User: The target is 2-hydroxy-3-oxopropionate reductase from Moorella humiferrea, possibly just one domain of it, and the binder is a nanobody.

Target sequence: MKFGFIGLGKMGGGLARNLIRSGYEVKLYDLNPAAIEASLKVGGKKADSAAEAASDVDALFTSLPLPQDLKNLLLGENGLYNVMKVGSTLIDVSTIVTLPRFVGHRVKSV

Starting nanobody: QVQLVESGGGLVQVGGSLRLSCVVSGSISSYYLMGWYRQAPGKRREMVADIDVDDDTNYAGSVKGRFTISRDNAKKTSYLQMNNVKPEDTGVYYCRLAGQDTYWGQGTQVTVSS

In silico complex, binder last:
Amino acid sequence: MKFGFIGLGKMGGGLARNLIRSGYEVKLYDLNPAAIEASLKVGGKKADSAAEAASDVDALFTSLPLPQDLKNLLLGENGLYNVMKVGSTLIDVSTIVTLPRFVGHRVKSV
Amino acid sequence: QVQLVESGGGLVQVGGSLRLSCVVSGSISSYYLMGWYRQAPGKRREMVADIDVDDDTNYAGSVKGRFTISRDNAKKTSYLQMNNVKPEDTGVYYCRLAGQDTYWGQGTQVTVSS
């Protein structure tokens, strides 16, 4: 399984490293490039954009400081709703909410 | 092109020891994780041990104290020393190199005979 992970602060970074060590390929993105360094050291894959981190993944994890940040990421002008493949899952760990992928306005609550 | 080749698998008696090796060919990035994973028939592949570029190690609870991972940077090789093996350790063992790209070896069979 392939994962994307956006937001690699203290909480997000720890979870991302656990996923990497469990054998998953994890694409990492943060607005602050220094935030992903610890996860790169344990074999994470750098993404150059949020879109790259969300592309061709089975799940996208988000751990962002504010609900507004998640809203802007998903619903903004080039929002990730249009990038994520059909049937992929959004897992927002900042609110401990698991949502199905939203492309085509299909939503599945978890 | 990066390739990983495992060796050292085979038949080992319960309580015995076996050493697996994984040789990496090609160029490796500055940041990476080398790991060993195993898959028993009908089960999911599971992490056994890993080691990063700072030589920090992690182990699955089921192998802690019995298995040791190490690496030799000059030889681009990772080792898994398997001591006091149990029937539950039977499976195909895979070497993994995780980084900007992820690579897996072909697997080597370990069979623990009772």

Where do they meet?

Reply: The target's site spans Ile20 to Val26 and Glu37 to Lys46, mixing helix, strand and loop. Numbering is sequential along each chain, not by an antibody scheme. All structures here are predictions, and every effect on binding is computed from them rather than measured.

User: What does T102Y do in the nanobody's CDR3?

Reply: Thr102 only grazes the target's Glu25. The mutation is predicted to boost binding, and this variant becomes the working design. Tyr102 lies against the target's Glu25 and Lys45 and hydrogen-bonds to the backbone of Val26 and Gly43. Its longer reach probably lets it bridge both stretches of the site.

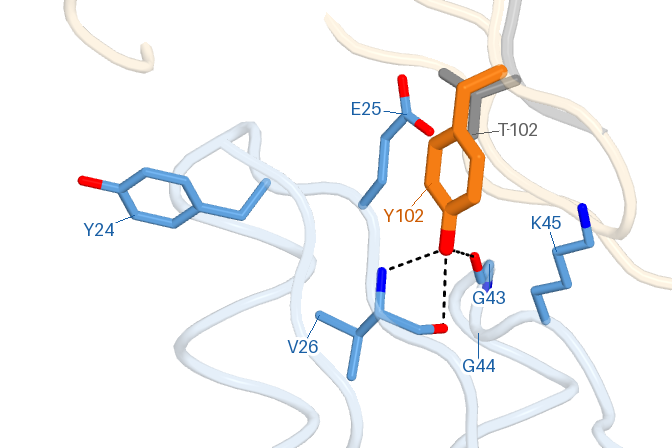
T102Y near the target's Glu25, Val26, Gly43 and Lys45, with the old side chain gray, the new one orange and target residues blue. In every panel, a dashed line is a polar contact in that particular model; the text follows the consensus of the predictions, so the two can differ.

User: And D54Q in CDR2?

Reply: Asp54 forms a salt bridge with the target's Lys41. The variant comes out behind in the prediction, so Asp54 stays. Neutral glutamine hardly reaches the lysine, and the lost charge pairing is the likely cost.

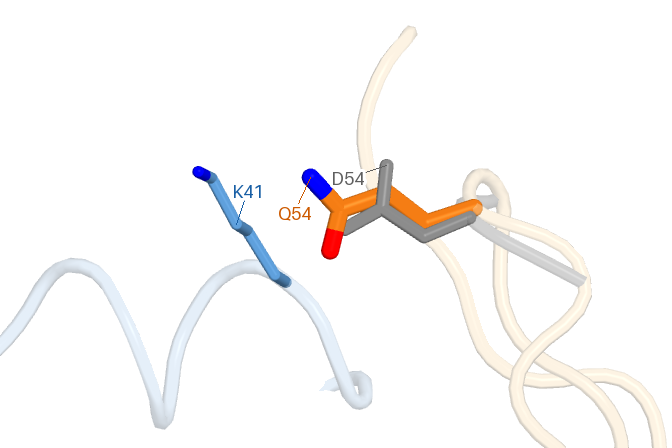
D54Q beside the target's Lys41.

User: What about G99A in CDR3?

Reply: Gly99 makes a backbone-to-backbone hydrogen bond with the target's Gly43. Alanine is strongly disfavored by the calculation, which finds no reliable binding position. The loop as it stands may accommodate a side chain poorly, though the contacts don't show why.

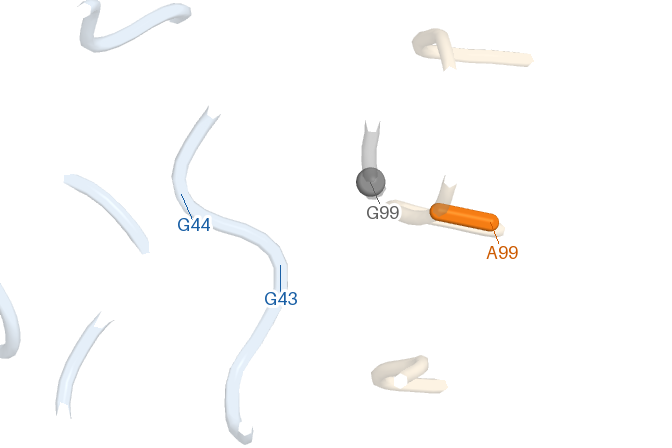
G99A near the target's Gly43 and Gly44.

User: How does Y31I/D50N/Q100N fare?

Reply: Tyr31 in CDR1 hydrogen-bonds to the target's Glu37 and rests on Leu40 and Lys41. Asp50 in CDR2 pairs with the target's Arg21, while Gln100 in CDR3 contacts its Lys45 and the Lys46 backbone. The trio is predicted to weaken binding greatly, leaving no trustworthy complex. Losing Asp50's charge could matter, but the effects can't be separated.

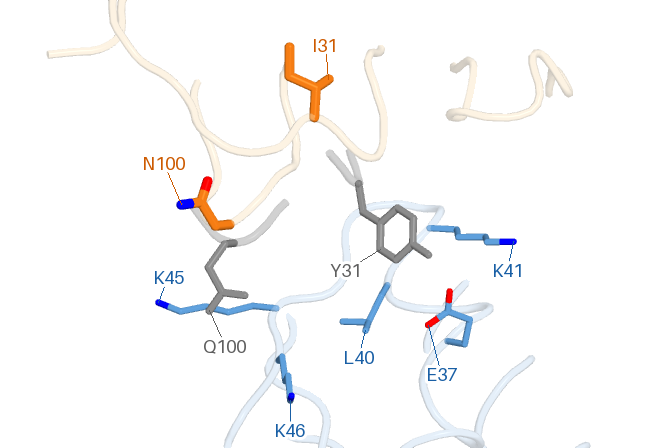
Y31I and Q100N laid onto the earlier design's pose, near the target's Glu37, Lys41, Lys45 and Lys46.

User: And Y102R?

Reply: Tyr102 spans the target's Glu25, Val26, Gly43 and Lys45. Arginine falls far behind in the prediction. It touches Glu25 and bonds to the Tyr24 backbone, but gives up the other contacts. The nanobody's Val53 and Asp56 gain contacts, while its Tyr37 and Arg96 lose backbone bonds to the target's Arg21 and Ile20. This suggests the nanobody shifts without the ring.

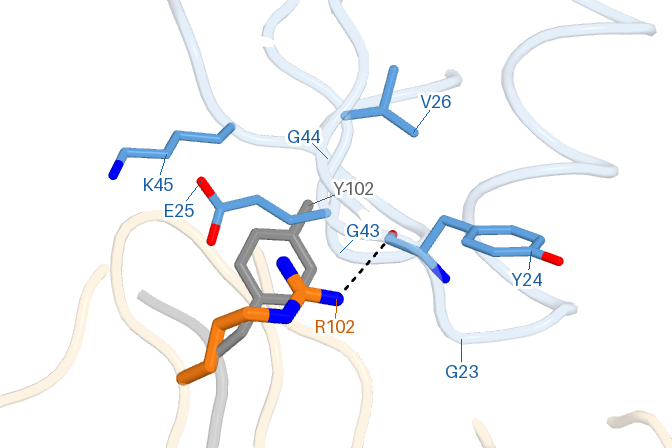
Y102R among the target's Tyr24, Glu25, Gly43 and Lys45.

User: What happens with L33D in CDR1?

Reply: Leu33 nestles against the target's Arg21 and Val42. Aspartate is predicted to be very damaging, and no dependable pose emerges. Despite the nearby arginine, burying a charge against valine is probably costly.

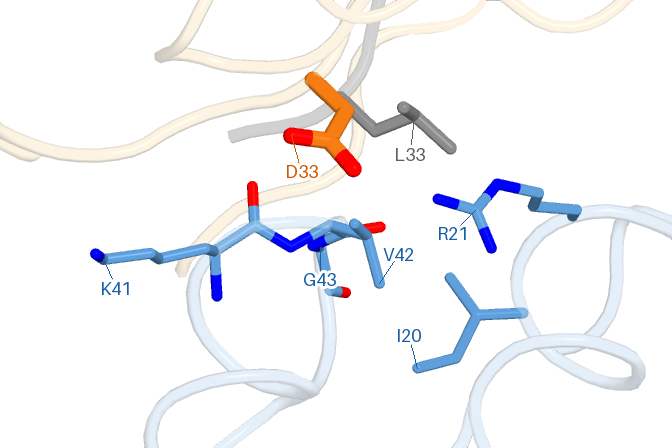
L33D laid onto the earlier design's pose, beside the target's Arg21 and Val42.

User: And A98G in CDR3?

Reply: Ala98 sits against the target's Gly43. Glycine is predicted to diminish binding sharply, with the nanobody's placement uncertain. Removing the methyl may both erase a snug contact and loosen the loop.

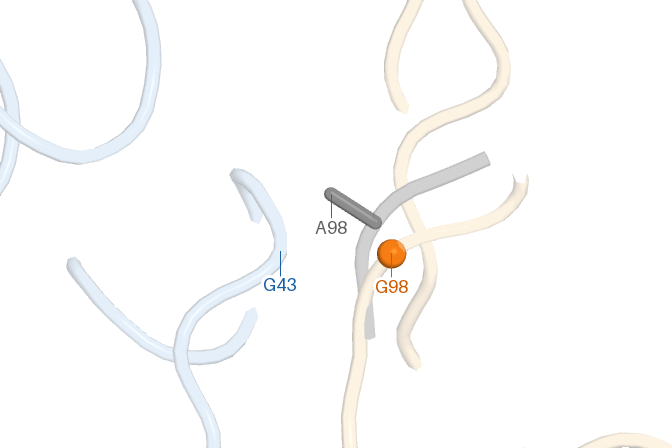
A98G next to the target's Gly43.

User: What about A98W?

Reply: This swaps the same methyl on the target's Gly43 for a large ring system. The calculation heavily disfavors it and yields no credible complex. There is probably too little room so near the target's backbone.

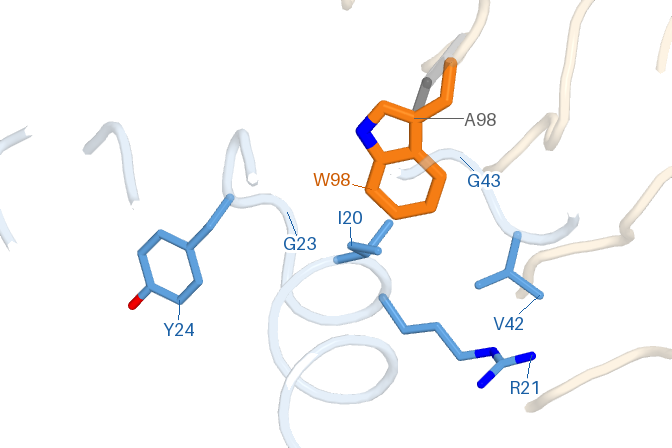
A98W laid onto the earlier design's pose, among the target's Ile20, Arg21, Val42 and Gly43.

User: How about G99T?

Reply: Gly99 again supplies the backbone bond to the target's Gly43. Threonine comes out far behind in the prediction, without a settled pose. As with alanine, the surrounding loop may adapt poorly, but that is conjecture.

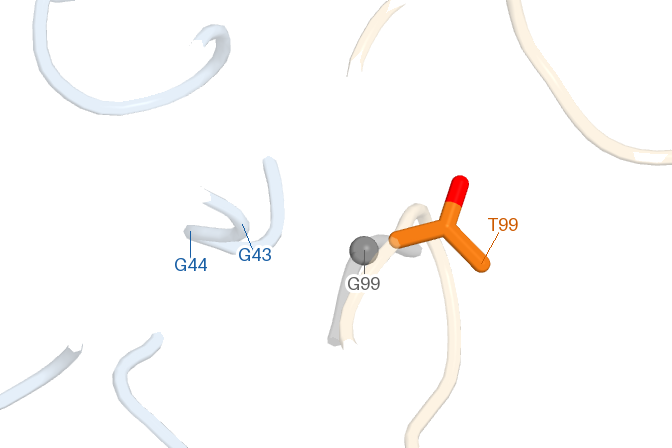
G99T near the target's Gly43 and Gly44.

User: And Y31G/D50E/A98S?

Reply: The original residues contact the target's Glu37–Lys41 helix, Arg21 and Gly43, respectively. The combination is predicted to be highly damaging, and its docking is unreliable. Glutamate keeps the charge but lengthens the side chain, and serine makes a close contact polar. Either might contribute, but no mutation is isolated.

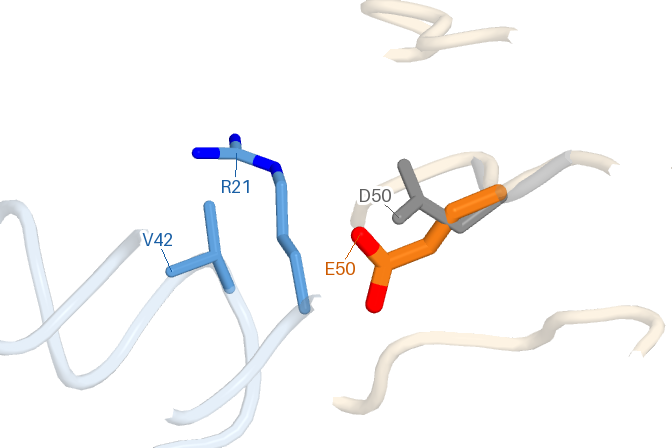
D50E laid onto the earlier design's pose, near the target's Arg21 and Val42.

User: What does V53P/G99N/Y102T do?

Reply: Val53 in CDR2 brushes the target's Lys41, Gly99 bonds to its Gly43, and Tyr102 bridges the site. Predicted binding weakens markedly, with no convincing arrangement. Restoring threonine presumably forfeits tyrosine's gain, but the starting design binds with it in the model, so the other mutations probably contribute.

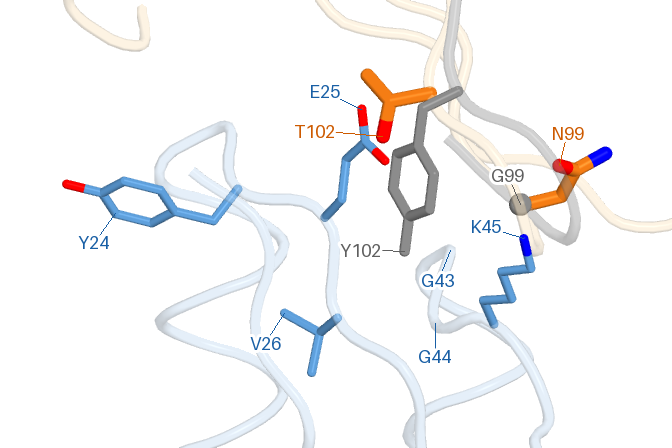
Y102T and G99N laid onto the earlier design's pose, near the target's Glu25, Gly43 and Lys45.

User: And L33R?

Reply: Leu33 covers the target's Arg21 and Val42. Arginine is strongly disfavored by the calculation, which cannot place the nanobody with confidence. Both charges fare badly, suggesting a need for nonpolar packing, and Arg21 may also repel this one.

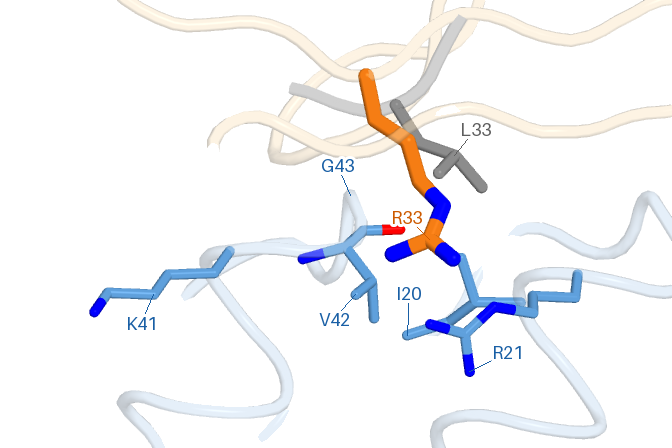
L33R laid onto the earlier design's pose, beside the target's Arg21 and Val42.

User: What about Y31K/G99N/Y102S?

Reply: Tyr31 lies on the target's Glu37, Leu40 and Lys41, Gly99 bonds to its Gly43, and Tyr102 reaches its Glu25 and Lys45. The variant is predicted to diminish binding greatly and has no reliable pose. Serine probably cannot replace the ring, though the cause can't be pinned on one mutation.

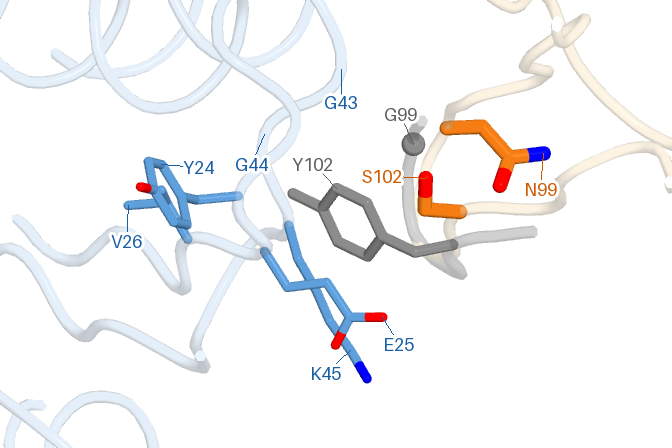
Y102S and G99N near the target's Glu25, Gly43 and Lys45.

User: And Y31Q alone?

Reply: Tyr31 has its hydrogen bond to the target's Glu37 and its packing on Leu40 and Lys41. Glutamine is predicted to be advantageous and joins the working design. It makes no lasting target contact itself, but the nanobody's Val53 and Asp54 now press against the target's Lys41, and Val53 adds a backbone hydrogen bond. Removing the bulky ring may let CDR2 settle closer.

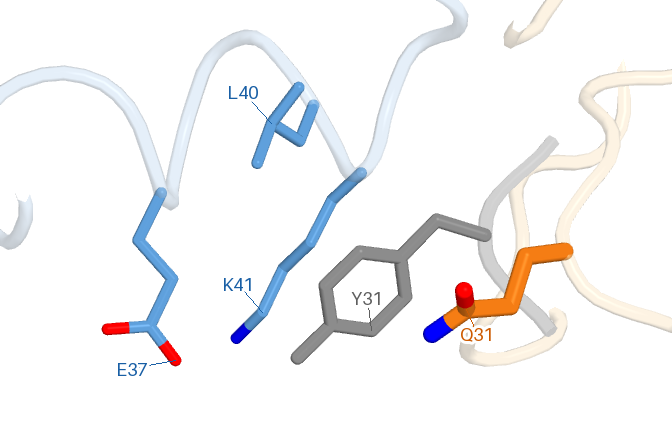
Y31Q near the target's Glu37, Leu40 and Lys41.

User: How does V53S/G99V/Q100G fare?

Reply: Val53 has those contacts with the target's Lys41, Gly99 bonds to its Gly43, and Gln100 lies along its Lys45 and Lys46. The trio is predicted to strengthen binding, and all three mutations are carried forward. Val99 and Gly100 both make backbone bonds to Gly43, and the nanobody's Asp101 meets Lys45. Its Gln31 now touches Lys41, although CDR2 loses contacts and Tyr102 drops its Gly43 bond. Glycine at 100 may provide the flexibility to accommodate a side chain at 99, but no mutation can be credited alone.

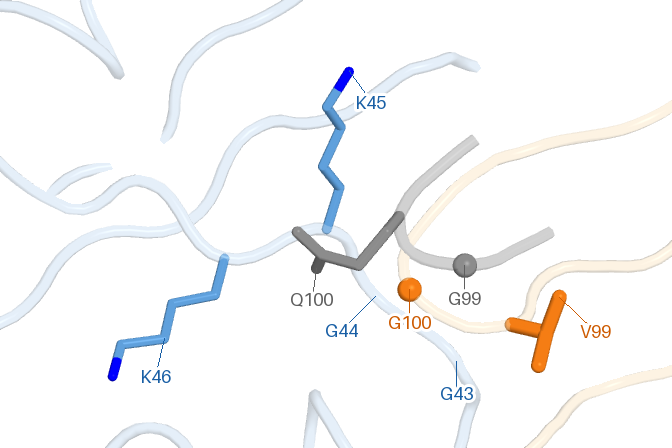
Q100G and G99V along the target's Gly43, Gly44, Lys45 and Lys46.

User: And M34V in CDR1?

Reply: Met34 has no consistent contact with the target. Valine is predicted to be tolerated, with essentially no change, and the working design keeps methionine. Val34 also stays off the interface, which likely explains the result, although Tyr102 loses its touch on the target's Ile20.

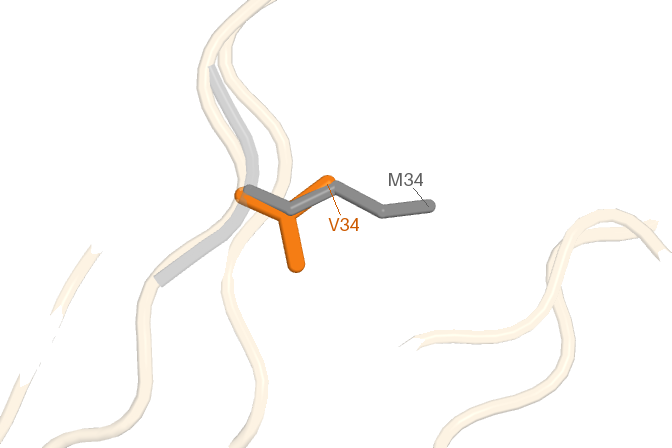
M34V, with no target residue close enough to be drawn.

User: What about L33I/A98M/Y102E?

Reply: Leu33 contacts the target's Arg21 and Val42, Ala98 its Gly43, and Tyr102 now its Ile20, Glu25, Val26, Gly44 and Lys45. The variant lands far behind in the prediction, with no believable complex. Methionine may crowd Gly43, and glutamate may be repelled by Glu25, but their shares are unknown.

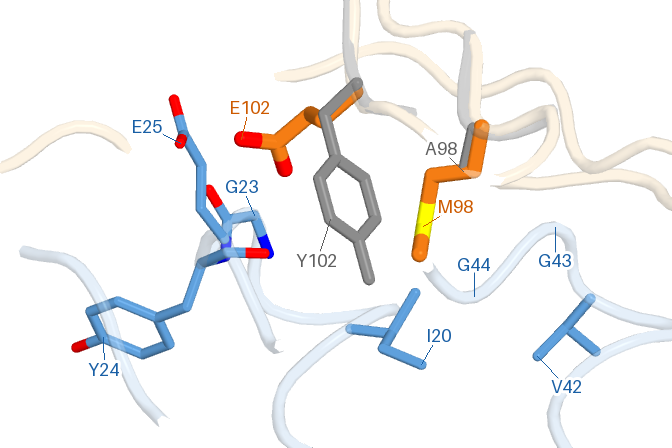
Y102E and A98M laid onto the earlier design's pose, near the target's Ile20, Glu25 and Gly43.

User: Which design is best overall?

Reply: The one carrying Y31Q/V53S/G99V/Q100G/T102Y. It comes out far ahead of the start in the prediction, with a confidently modelled interface.

Final nanobody: QVQLVESGGGLVQVGGSLRLSCVVSGSISSQYLMGWYRQAPGKRREMVADIDSDDDTNYAGSVKGRFTISRDNAKKTSYLQMNNVKPEDTGVYYCRLAVGDYYWGQGTQVTVSS

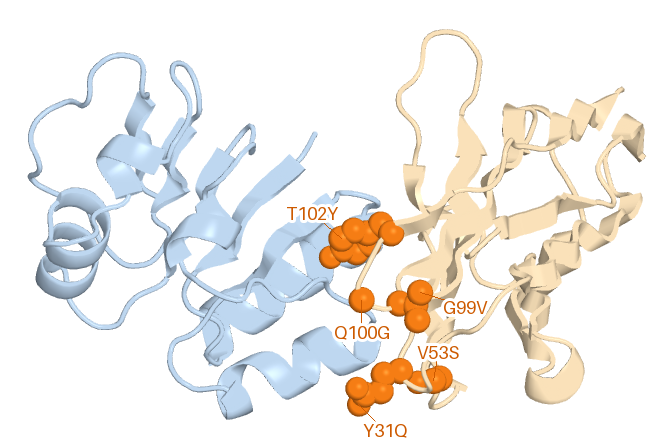
The final complex, with the target pale blue, the nanobody pale orange and side chains that differ from the start as orange spheres.

User: So what does this target want from a binder?

Reply: The predictions favor recognizing its exposed backbone. The nanobody's Tyr37 bonds to the main chain of the target's Arg21, Arg96 to that of Ile20 and Tyr24, and Val99 and Gly100 to that of Gly43. Tyrosine at 102 bridges the site, bonding to the backbone of Val26 and Lys45.

Around these, the favored design has nonpolar Leu33 against the target's Arg21 and Val42, small Ala98 against its Gly43, and acidic Asp50 and Asp101 paired with its Arg21 and Lys45. Glutamine is preferred over tyrosine at 31, and aspartate over glutamine at 54, at least while it pairs with Lys41.

The predictions argue against charge at 33, removing or greatly enlarging the methyl at 98, and replacing Tyr102. They also disfavor changing Gly99 alone, since a side chain there comes out ahead only as valine, alongside Gly100 and Ser53.